Lecture notes: an antibody on a charged protein surface

The chemical problem here was a site of mixed character. Acidic and basic side chains lay close together, with an exposed aromatic ring and a few small hydrophobic residues among them. A binder for such a surface had to match charge with opposite charge and still find enough nonpolar surface to bury. The target was a Peptidase A2 domain-containing protein from the TACK group of archaea, and the binder was an antibody Fv. Structures and binding effects alike were computed here, and none was measured.

Target sequence: MKCTLELADEYEYLKEDYVEPYPVVSIRLHRRELKGVIAVNALVDTGFDGALILSRSLGDYISRYVEPDGFEELDAAWIGIPCDVYVVNVQIDGRWFRVKSYLPRAGDLGTIVGRILLNKVYICLRGPERKLYFAKTPPSKSRR

Starting binder, heavy chain then light chain: VH: DVQLQESGPSLVKPSQTLSLTCSVTGDSIEFLYWSWIRKFPGNRLEYMGYVTGEGSVRYNPSLKSRISITRDTSKNQYYLDLNSVTTEDTATYYCANLYRGYWGQGTLVTVSA VL: DIVLTQSPATLSVTPGNSVSLSCRASQSVSKYLHWYQQKSHESPRLLIKYASKLASGIPSRFRGRGRGTRFRLSINSVETEDFGMYFCQQEVQQPLTFGGGTKLEIK

Co-folded model of the target and the binder:
Amino acid sequence: MKCTLELADEYEYLKEDYVEPYPVVSIRLHRRELKGVIAVNALVDTGFDGALILSRSLGDYISRYVEPDGFEELDAAWIGIPCDVYVVNVQIDGRWFRVKSYLPRAGDLGTIVGRILLNKVYICLRGPERKLYFAKTPPSKSRR
Amino acid sequence: DVQLQESGPSLVKPSQTLSLTCSVTGDSIEFLYWSWIRKFPGNRLEYMGYVTGEGSVRYNPSLKSRISITRDTSKNQYYLDLNSVTTEDTATYYCANLYRGYWGQGTLVTVSA
Amino acid sequence: DIVLTQSPATLSVTPGNSVSLSCRASQSVSKYLHWYQQKSHESPRLLIKYASKLASGIPSRFRGRGRGTRFRLSINSVETEDFGMYFCQQEVQQPLTFGGGTKLEIK
């Protein structure tokens, strides 16, 4: 049996010195208190069990206008990483979702999307080409 | 205008389960952090834990084997169950959202034979 | 657990005078220390967030200072409505913990 998806939006993997190229997608963030919608690139990380981790720069910008909605310790490498939590609206693959985002109180993990968002979209990783695609909905069945 | 209201029995016998309800009006519990805090005689406050609107929990380790915090988003309520109580669990119990500064009025629960 | 030690346990003051309350943490809590007021038969009320930021609706006579392990809450020109208990609370490490409180009473 063959799984066939109609591919749509294309993204290139990001290449940096001294690391293997890695998949990123463009996302947009919004919250009522912000001046507008923020577009950022985010690492696609199926190993992250949440929705969104905020980079230092993105989190510092948000924190100028928004007080934290919570505090959680993210589990990483057998230790908790203390994070401020901001509820934000995130657009991925053209659709908006209200999610928790995590800003580490110290350090910078970059902007990362995890399974809470990734499980809502169809994504094809074409590693040899260094590309990823959003796919359209699964193929429809023939009907009479 | 958000309001939190604790409800439940004011007297519980030792070894029983203490069960409380927090009813929230004026905002949805669907997403934020919903906590239980208690104040012992002598004015000591203890953070017990939270439940999120998604159902995730974090408990004070001192209570982890005895505590359960749950929620029902359709009723906009969340709950505390504290098992195997003793007289040392006598306290005023508060429901709260600490990050928004919302607190219930508190309910005194006495554990006595 | 992070232990918060408040001093003095009781502070007597004549209305109109100013006071300062102390909170000391057993390890650094950075700026993540909050102050609450609790009057008799009332629930706690948030006064100060993140060591020094006034919560919504709190009079400017309240002022918080500190970072790390040492924190103070100041009340300029105490009013009769200010008498009651004051608690500090840390938000850097689970479980969240509260100080033992300072009772502010009329002299």
């Amino acid at each position: 049996m063959k799984c066939t998806l109609e591919l749509a939006d294309e993204y290139e993997y990001l290449k940096e010195d001294y690391v293997e190229p890695y998949p990123v997608v463009s996302i947009r963030l919004h919250r009522r208190e912000l001046k507008g919608v923020i577009a950022v690139n985010a690492l696609v990380d199926t190993g992250f069990d949440g929705a969104l981790i905020l980079s230092r720069s993105l989190g510092d910008y948000i924190s100028r206008y928004v007080e934290p909605d919570g505090f959680e310790e993210l589990d990483a490498a057998w230790i908790g990483i203390p994070c401020d939590v901001y509820v934000v609206n995130v657009q991925i693959d053209g659709r908006w979702f209200r999610v928790k985002s995590y800003l580490p109180r110290a350090g910078d993990l970059g902007t990362i999307v995890g399974r809470i968002l990734l499980n809502k979209v169809y994504i094809c990783l074409r590693g040899p080409e260094r590309k990823l695609y959003f796919a359209k909905t699964p193929p429809s069945k023939s009907r009479r | 205008d958000v309001q939190l209201q604790e409800s439940g029995p004011s007297l519980v016998k030792p070894s029983q389960t203490l069960s409380l309800t927090c009813s929230v009006t004026g905002d949805s519990i669907e997403f934020l952090y919903w906590s239980w805090i208690r104040k012992f005689p002598g004015n000591r406050l203890e953070y017990m834990g939270y439940v999120t609107g998604e159902g995730s929990v974090r408990y004070n380790p001192s209570l982890k084997s005895r505590i359960s915090i749950t929620r029902d988003t359709s009723k906009n309520q969340y709950y505390l169950d504290l098992n195997s109580v003793t007289t040392e669990d006598t306290a005023t119990y508060y429901c709260a959202n600490l990050y928004r500064g919302y607190w219930g009025q508190g309910t005194l629960v006495t554990v006595s034979a | 657990d992070i232990v918060l030690t408040q001093s003095p346990a009781t502070l007597s003051v004549t209305p109109g005078n100013s006071v300062s309350l102390s909170c000391r943490a057993s390890q650094s809590v950075s700026k993540y220390l909050h102050w609450y007021q609790q009057k008799s038969h009332e629930s706690p009320r948030l006064l100060i967030k993140y060591a020094s930021k006034l919560a919504s609706g709190i009079p400017s006579r309240f002022r918080g200072r500190g970072r790390g392990t040492r924190f103070r809450l100041s009340i300029n020109s105490v009013e009769t409505e200010d008498f009651g208990m004051y608690f500090c609370q840390q938000e850097v490490q689970q479980p969240l913990t509260f100080g033992g409180g300072t009772k502010l009473e009329i002299k």

Binder residues carry the prefix H: or L:, target residues are called the target's, and numbering runs sequentially along each chain. The target's acidic residues at the site were Glu67, Asp69, Glu72, Glu73 and Asp84; its basic ones were Arg31, Arg98, Lys100 and Arg105. Phe71 supplied the aromatic ring, and Pro68, Val85, Val87 and Val99 added nonpolar surface. In the starting model, H:Tyr33 sat among Asp69, Gly70, Glu72 and Val85, H:Tyr99 lay against Phe71, and L:Tyr32 lay against Arg105. Salt bridges ran from H:Arg58 to Glu73, from H:Arg100 to Asp69, from L:Lys49 and L:Lys53 to Glu67, and from L:Glu91 to Arg105. This design was the first baseline.

H:L32H binding outlook: likely negative, by the prediction. H:Leu32, in CDR-H1, had made only slight contact with the target's Asp69 and Val87, and the histidine made no lasting contact at all. L:Tyr50 also lost its contact with the target's Pro68. One possible reason is that a more polar ring suited the neighborhood of a valine less well than leucine did. The baseline stayed as it was.

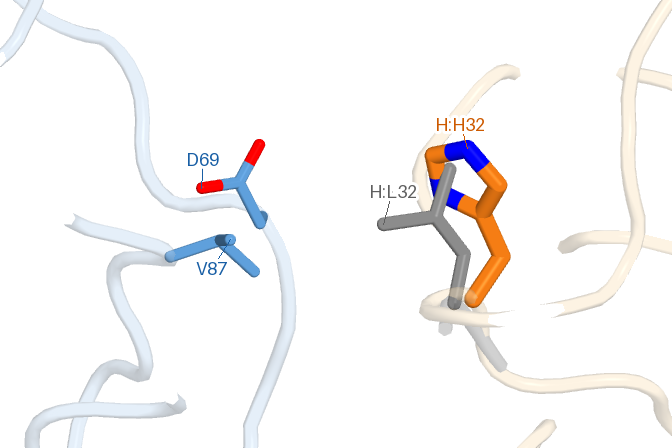
Close-up of H:L32H with the target's Asp69 and Val87; the old side chain is gray, the new one orange and the target's residues blue. Only one of the repeated predictions is pictured each time, with dashes for its possible hydrogen bonds; the text counts only contacts that most of the models share.

If I had to sum up L:V92D in a word, it'd be neutral, as modelled. L:Val92, in CDR-L3, had lightly touched the target's Phe71, Glu73 and Arg105. The aspartate kept light contact with Phe71 and Arg105 but not with Glu73. The change probably mattered little because the side chain had so little contact to lose. The replacement was not carried forward.

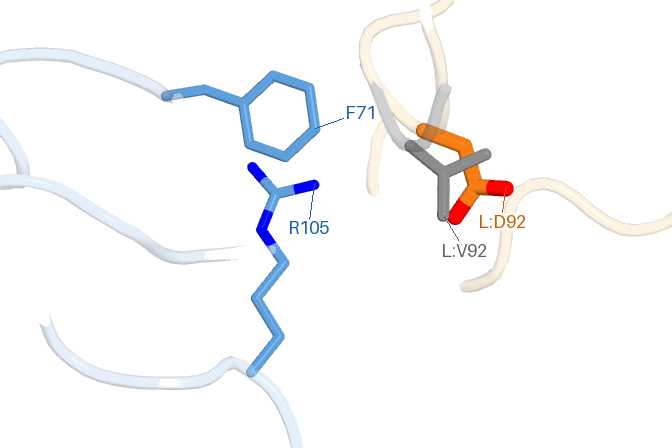
Close-up of L:V92D with the target's Phe71 and Arg105.

Engineered into the baseline, the L:L96R replacement preserved predicted binding to the target. L:Leu96, also in CDR-L3, had no steady contact with the target in that model, and the arginine gained only a light one with the target's Phe71. So slight a gain would not be expected to shift the balance, even with a new positive charge. The baseline was unchanged.

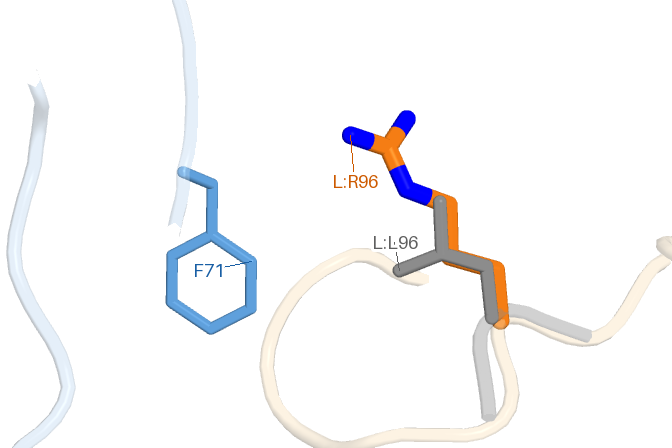
Close-up of L:L96R with the target's Phe71.

H:Y33L binding outlook: likely negative, again as a prediction. H:Tyr33, in CDR-H1, had rested against the target's Asp69, Gly70, Glu72 and Val85 and formed a hydrogen bond with Glu72. The leucine could not be placed reliably in the model, so its contacts cannot be read. A likely reason for the loss is that leucine's side chain cannot form hydrogen bonds, which leaves a polar, acidic neighborhood unanswered. The tyrosine stayed in the baseline.

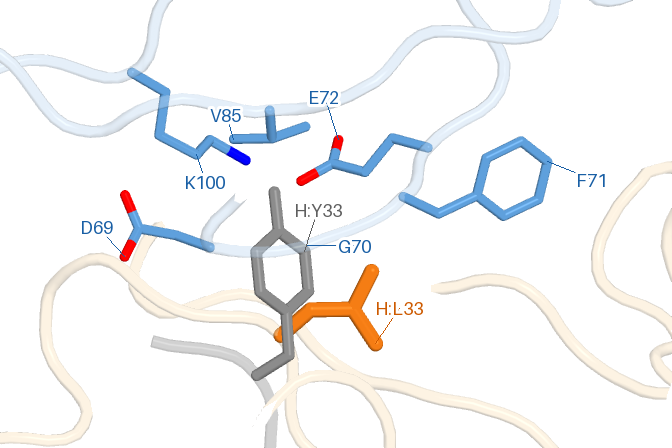
Close-up of H:Y33L with the target's Asp69, Gly70, Phe71, Glu72, Val85 and Lys100.

If I had to sum up L:Q93R in a word, it'd be neutral, on the computed ranking. L:Gln93, in CDR-L3, had brushed the target's Phe71 and Glu73, and the arginine did the same. A positive charge near Glu73 might sound helpful, but the model showed no salt bridge, which may be why nothing was gained. The glutamine was kept.

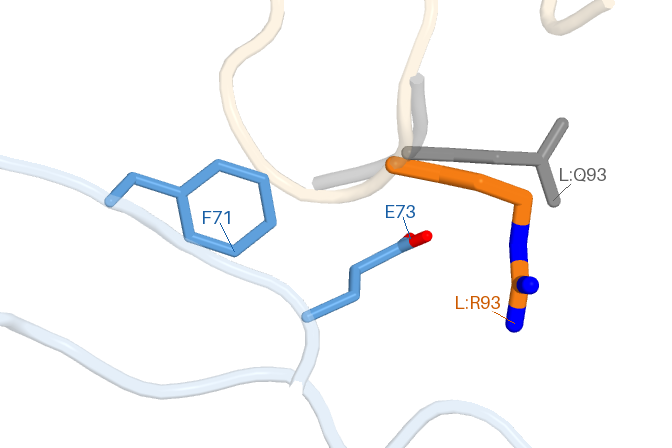
Close-up of L:Q93R with the target's Phe71 and Glu73.

Engineered into the baseline, the L:Y32E replacement greatly loosened predicted binding to the target. L:Tyr32, in CDR-L1, had lain against the target's Arg105. The glutamate had no dependable position in the model, so no new contact could be credited to it. The loss probably reflects the missing aromatic ring, whose broad face can rest against an arginine. The mutant was set aside.

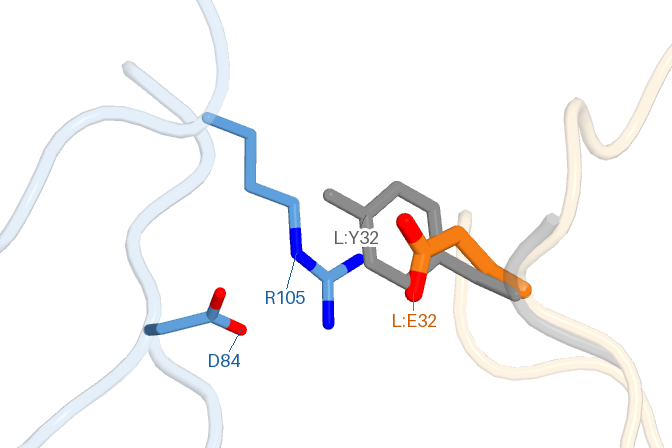
Close-up of L:Y32E with the target's Asp84 and Arg105.

H:R100E binding outlook: likely strongly negative, as computed. H:Arg100, in CDR-H3, had formed a salt bridge with the target's Asp69, although it also sat near the like charge of the target's Arg31. The model could not settle where the glutamate went. The simplest inference is that reversing the charge turned attraction to Asp69 into repulsion. The arginine remained in the baseline.

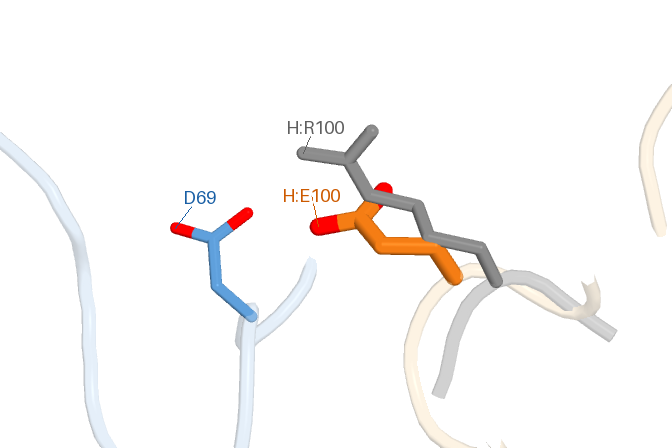
Close-up of H:R100E with the target's Asp69.

If I had to sum up L:Q94Y in a word, it'd be better, according to the prediction. L:Gln94, in CDR-L3, had made only light contact with the target's Phe71 and Glu73. The tyrosine lay firmly against Phe71, and its side chain formed a hydrogen bond with that residue's backbone. Elsewhere, H:Tyr33 gained a hydrogen bond with the target's Lys100. An aromatic side chain plausibly suited an aromatic neighbor. This mutant became the new baseline.

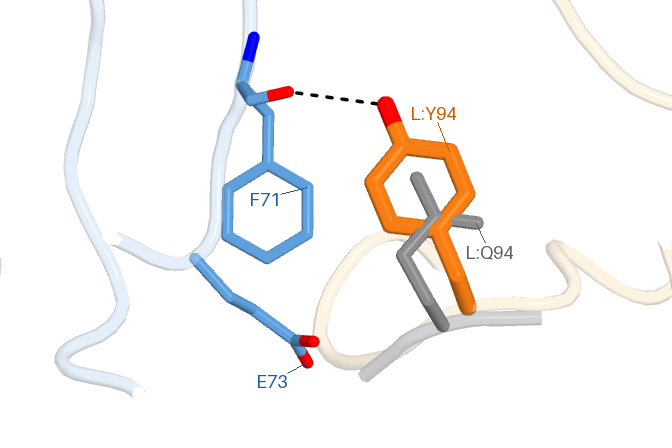
Close-up of L:Q94Y with the target's Phe71 and Glu73.

Engineered into the new baseline, the H:F31L replacement tightened predicted binding to the target. H:Phe31, in CDR-H1, had rested against the target's Arg98. The leucine touched Arg98 as well as Val87, Val99 and Lys100. Its smaller, nonpolar side chain may have fitted better among the valines and the nonpolar stretches of the basic residues. The leucine was carried forward.

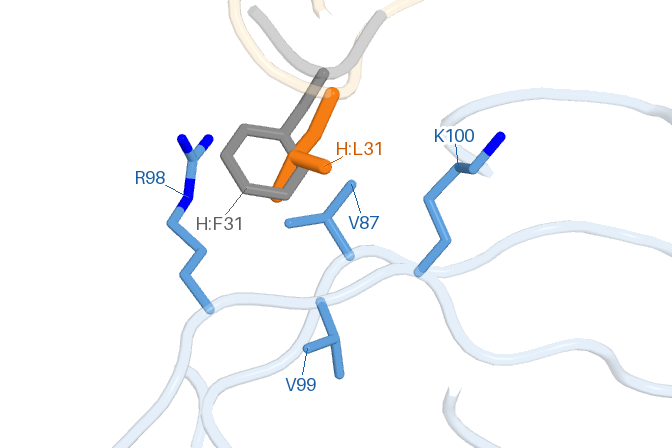
Close-up of H:F31L with the target's Val87, Arg98, Val99 and Lys100.

L:E91S binding outlook: likely neutral, in the model's estimate. L:Glu91, in CDR-L3, had touched the target's Phe71 and formed a salt bridge with Arg105, but it also sat near the like charge of Asp84. The serine gave up all three interactions and kept only the hydrogen bond from its own backbone to Arg105. L:Tyr50 meanwhile gained contact with the target's Pro68. Relief from Asp84 may have offset the lost salt bridge. The glutamate stayed.

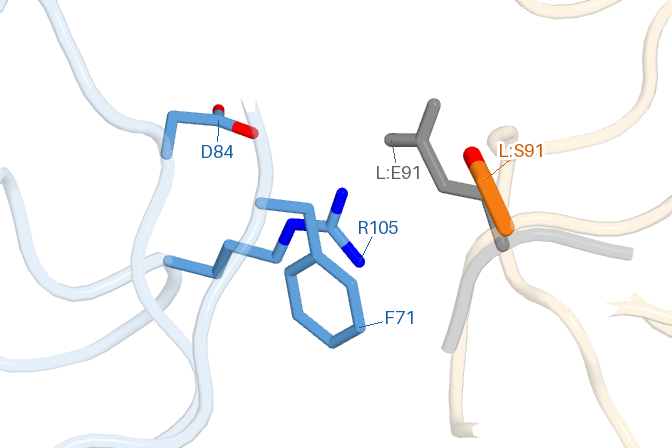
Close-up of L:E91S with the target's Phe71, Asp84 and Arg105.

If I had to sum up H:Y99W in a word, it'd be better, as a prediction. H:Tyr99, in CDR-H3, had lain against the target's Asp69, Gly70 and Phe71, and the tryptophan touched the same three residues. The list of contacts therefore does not explain the gain. Tryptophan's larger aromatic surface is a reasonable guess. This mutant became the baseline.

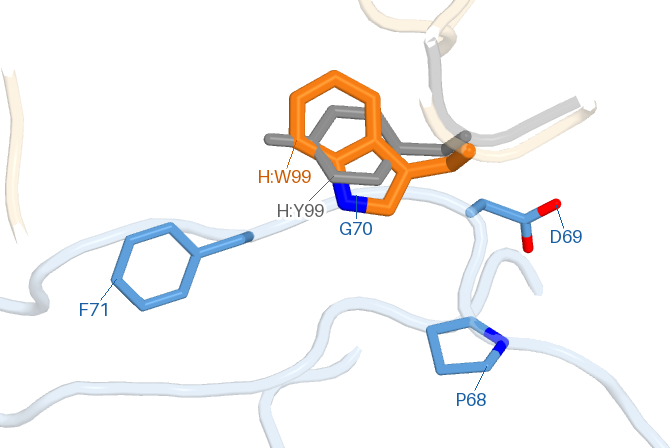
Close-up of H:Y99W with the target's Pro68, Asp69, Gly70 and Phe71.

Engineered into the baseline, the H:T52S replacement preserved predicted binding to the target. H:Thr52, in CDR-H2, had made slight contact with the target's Lys100, and so did the serine. The two side chains are alike, differing by one methyl group, so a small effect was unsurprising. The threonine was retained.

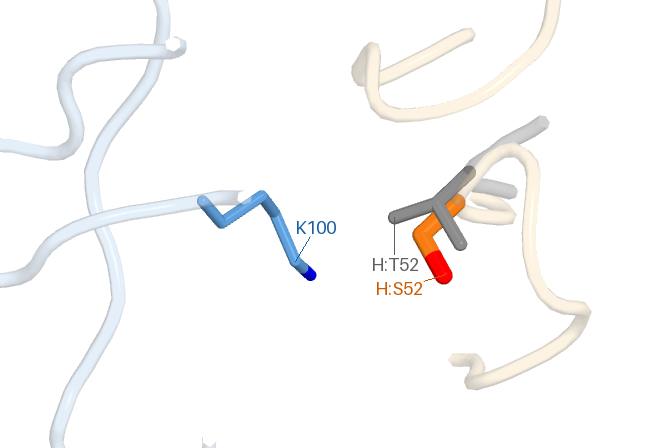
Close-up of H:T52S with the target's Lys100.

L:Y94G binding outlook: likely strongly negative, by the computed ranking. This replacement removed the tyrosine introduced earlier in CDR-L3. L:Tyr94 had lain against the target's Phe71 and bonded to its backbone. The glycine lost both interactions and only grazed the target's Glu73. With no side chain, glycine had nothing to offer the aromatic ring, which probably accounts for the drop. The baseline kept its tyrosine.

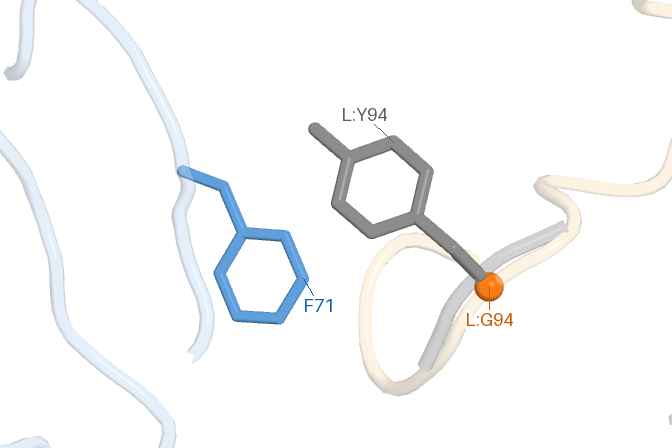
Close-up of L:Y94G with the target's Phe71.

If I had to sum up H:E54L in a word, it'd be worse, as predicted. H:Glu54, in CDR-H2, had formed a salt bridge with the target's Lys100, whereas the leucine found no lasting contact. Losing a negative charge opposite a lysine is the likely reason. The replacement went no further.

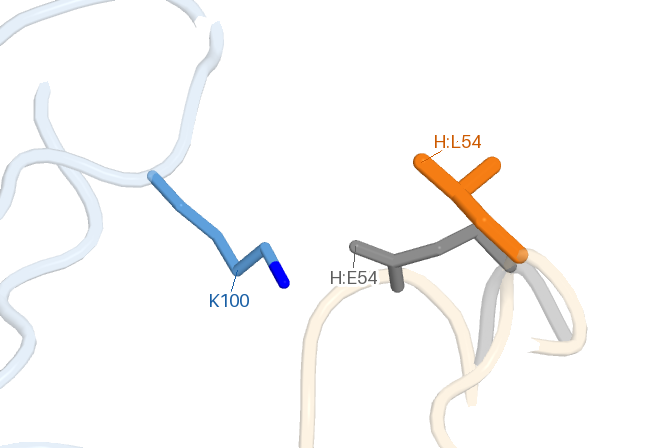
Close-up of H:E54L with the target's Lys100.

Engineered into the baseline, the L:Y32D replacement loosened predicted binding to the target. L:Tyr32 had again lain against the target's Arg105, and the aspartate formed a salt bridge with that same arginine. The new charge pair apparently did not make up for the lost aromatic contact. The tyrosine stayed.

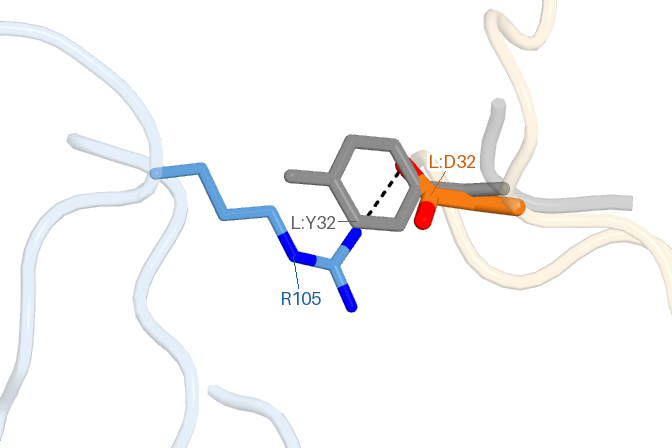
Close-up of L:Y32D with the target's Arg105.

The best design overall was therefore the baseline carrying L:Q94Y + H:F31L + H:Y99W. It was predicted to bind far better than the starting design, with a confidently modelled interface.

Final binder, heavy chain then light chain: VH: DVQLQESGPSLVKPSQTLSLTCSVTGDSIELLYWSWIRKFPGNRLEYMGYVTGEGSVRYNPSLKSRISITRDTSKNQYYLDLNSVTTEDTATYYCANLWRGYWGQGTLVTVSA VL: DIVLTQSPATLSVTPGNSVSLSCRASQSVSKYLHWYQQKSHESPRLLIKYASKLASGIPSRFRGRGRGTRFRLSINSVETEDFGMYFCQQEVQYPLTFGGGTKLEIK

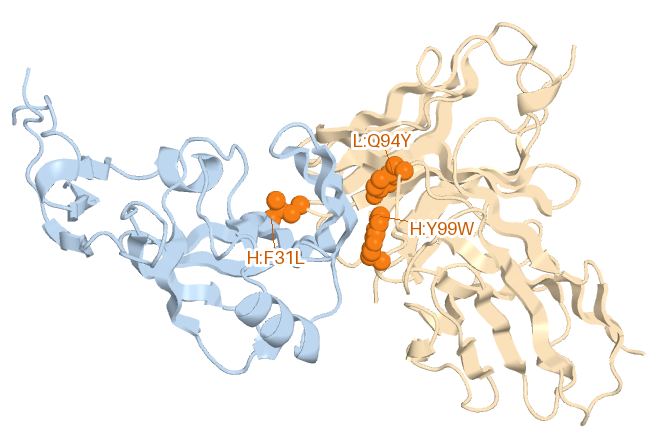
The whole final complex, with the target pale blue, the binder pale orange and the side chains that differ from the start shown as orange spheres.

What did this target want from a binder? The predictions favored aromatic side chains around the target's Phe71: tyrosine at L:94, where glutamine ranked lower and glycine far lower, and tryptophan at H:99, where it outranked tyrosine. They favored leucine over phenylalanine at H:31, beside the valines, Arg98 and Lys100. Tyrosine was favored at H:33, where leucine did worse, and at L:32, where both acidic replacements did worse even though one paired with Arg105.

Charge had to be matched place by place. The predictions favored a positive side chain at H:100, facing Asp69, and a negative one at H:54, facing Lys100. H:Arg58, L:Lys49 and L:Lys53 also paired with acidic residues, but they were never varied, so their importance is only presumed. At L:91 the salt bridge looked dispensable, perhaps because Asp84 lay close by. L:92, L:93, L:96 and H:52 tolerated the single change tried at each, while H:32 did not accept histidine. The main things to avoid were reversing the charge opposite Asp69, stripping the side chain that covers Phe71, and trading an established aromatic contact for a lone charge.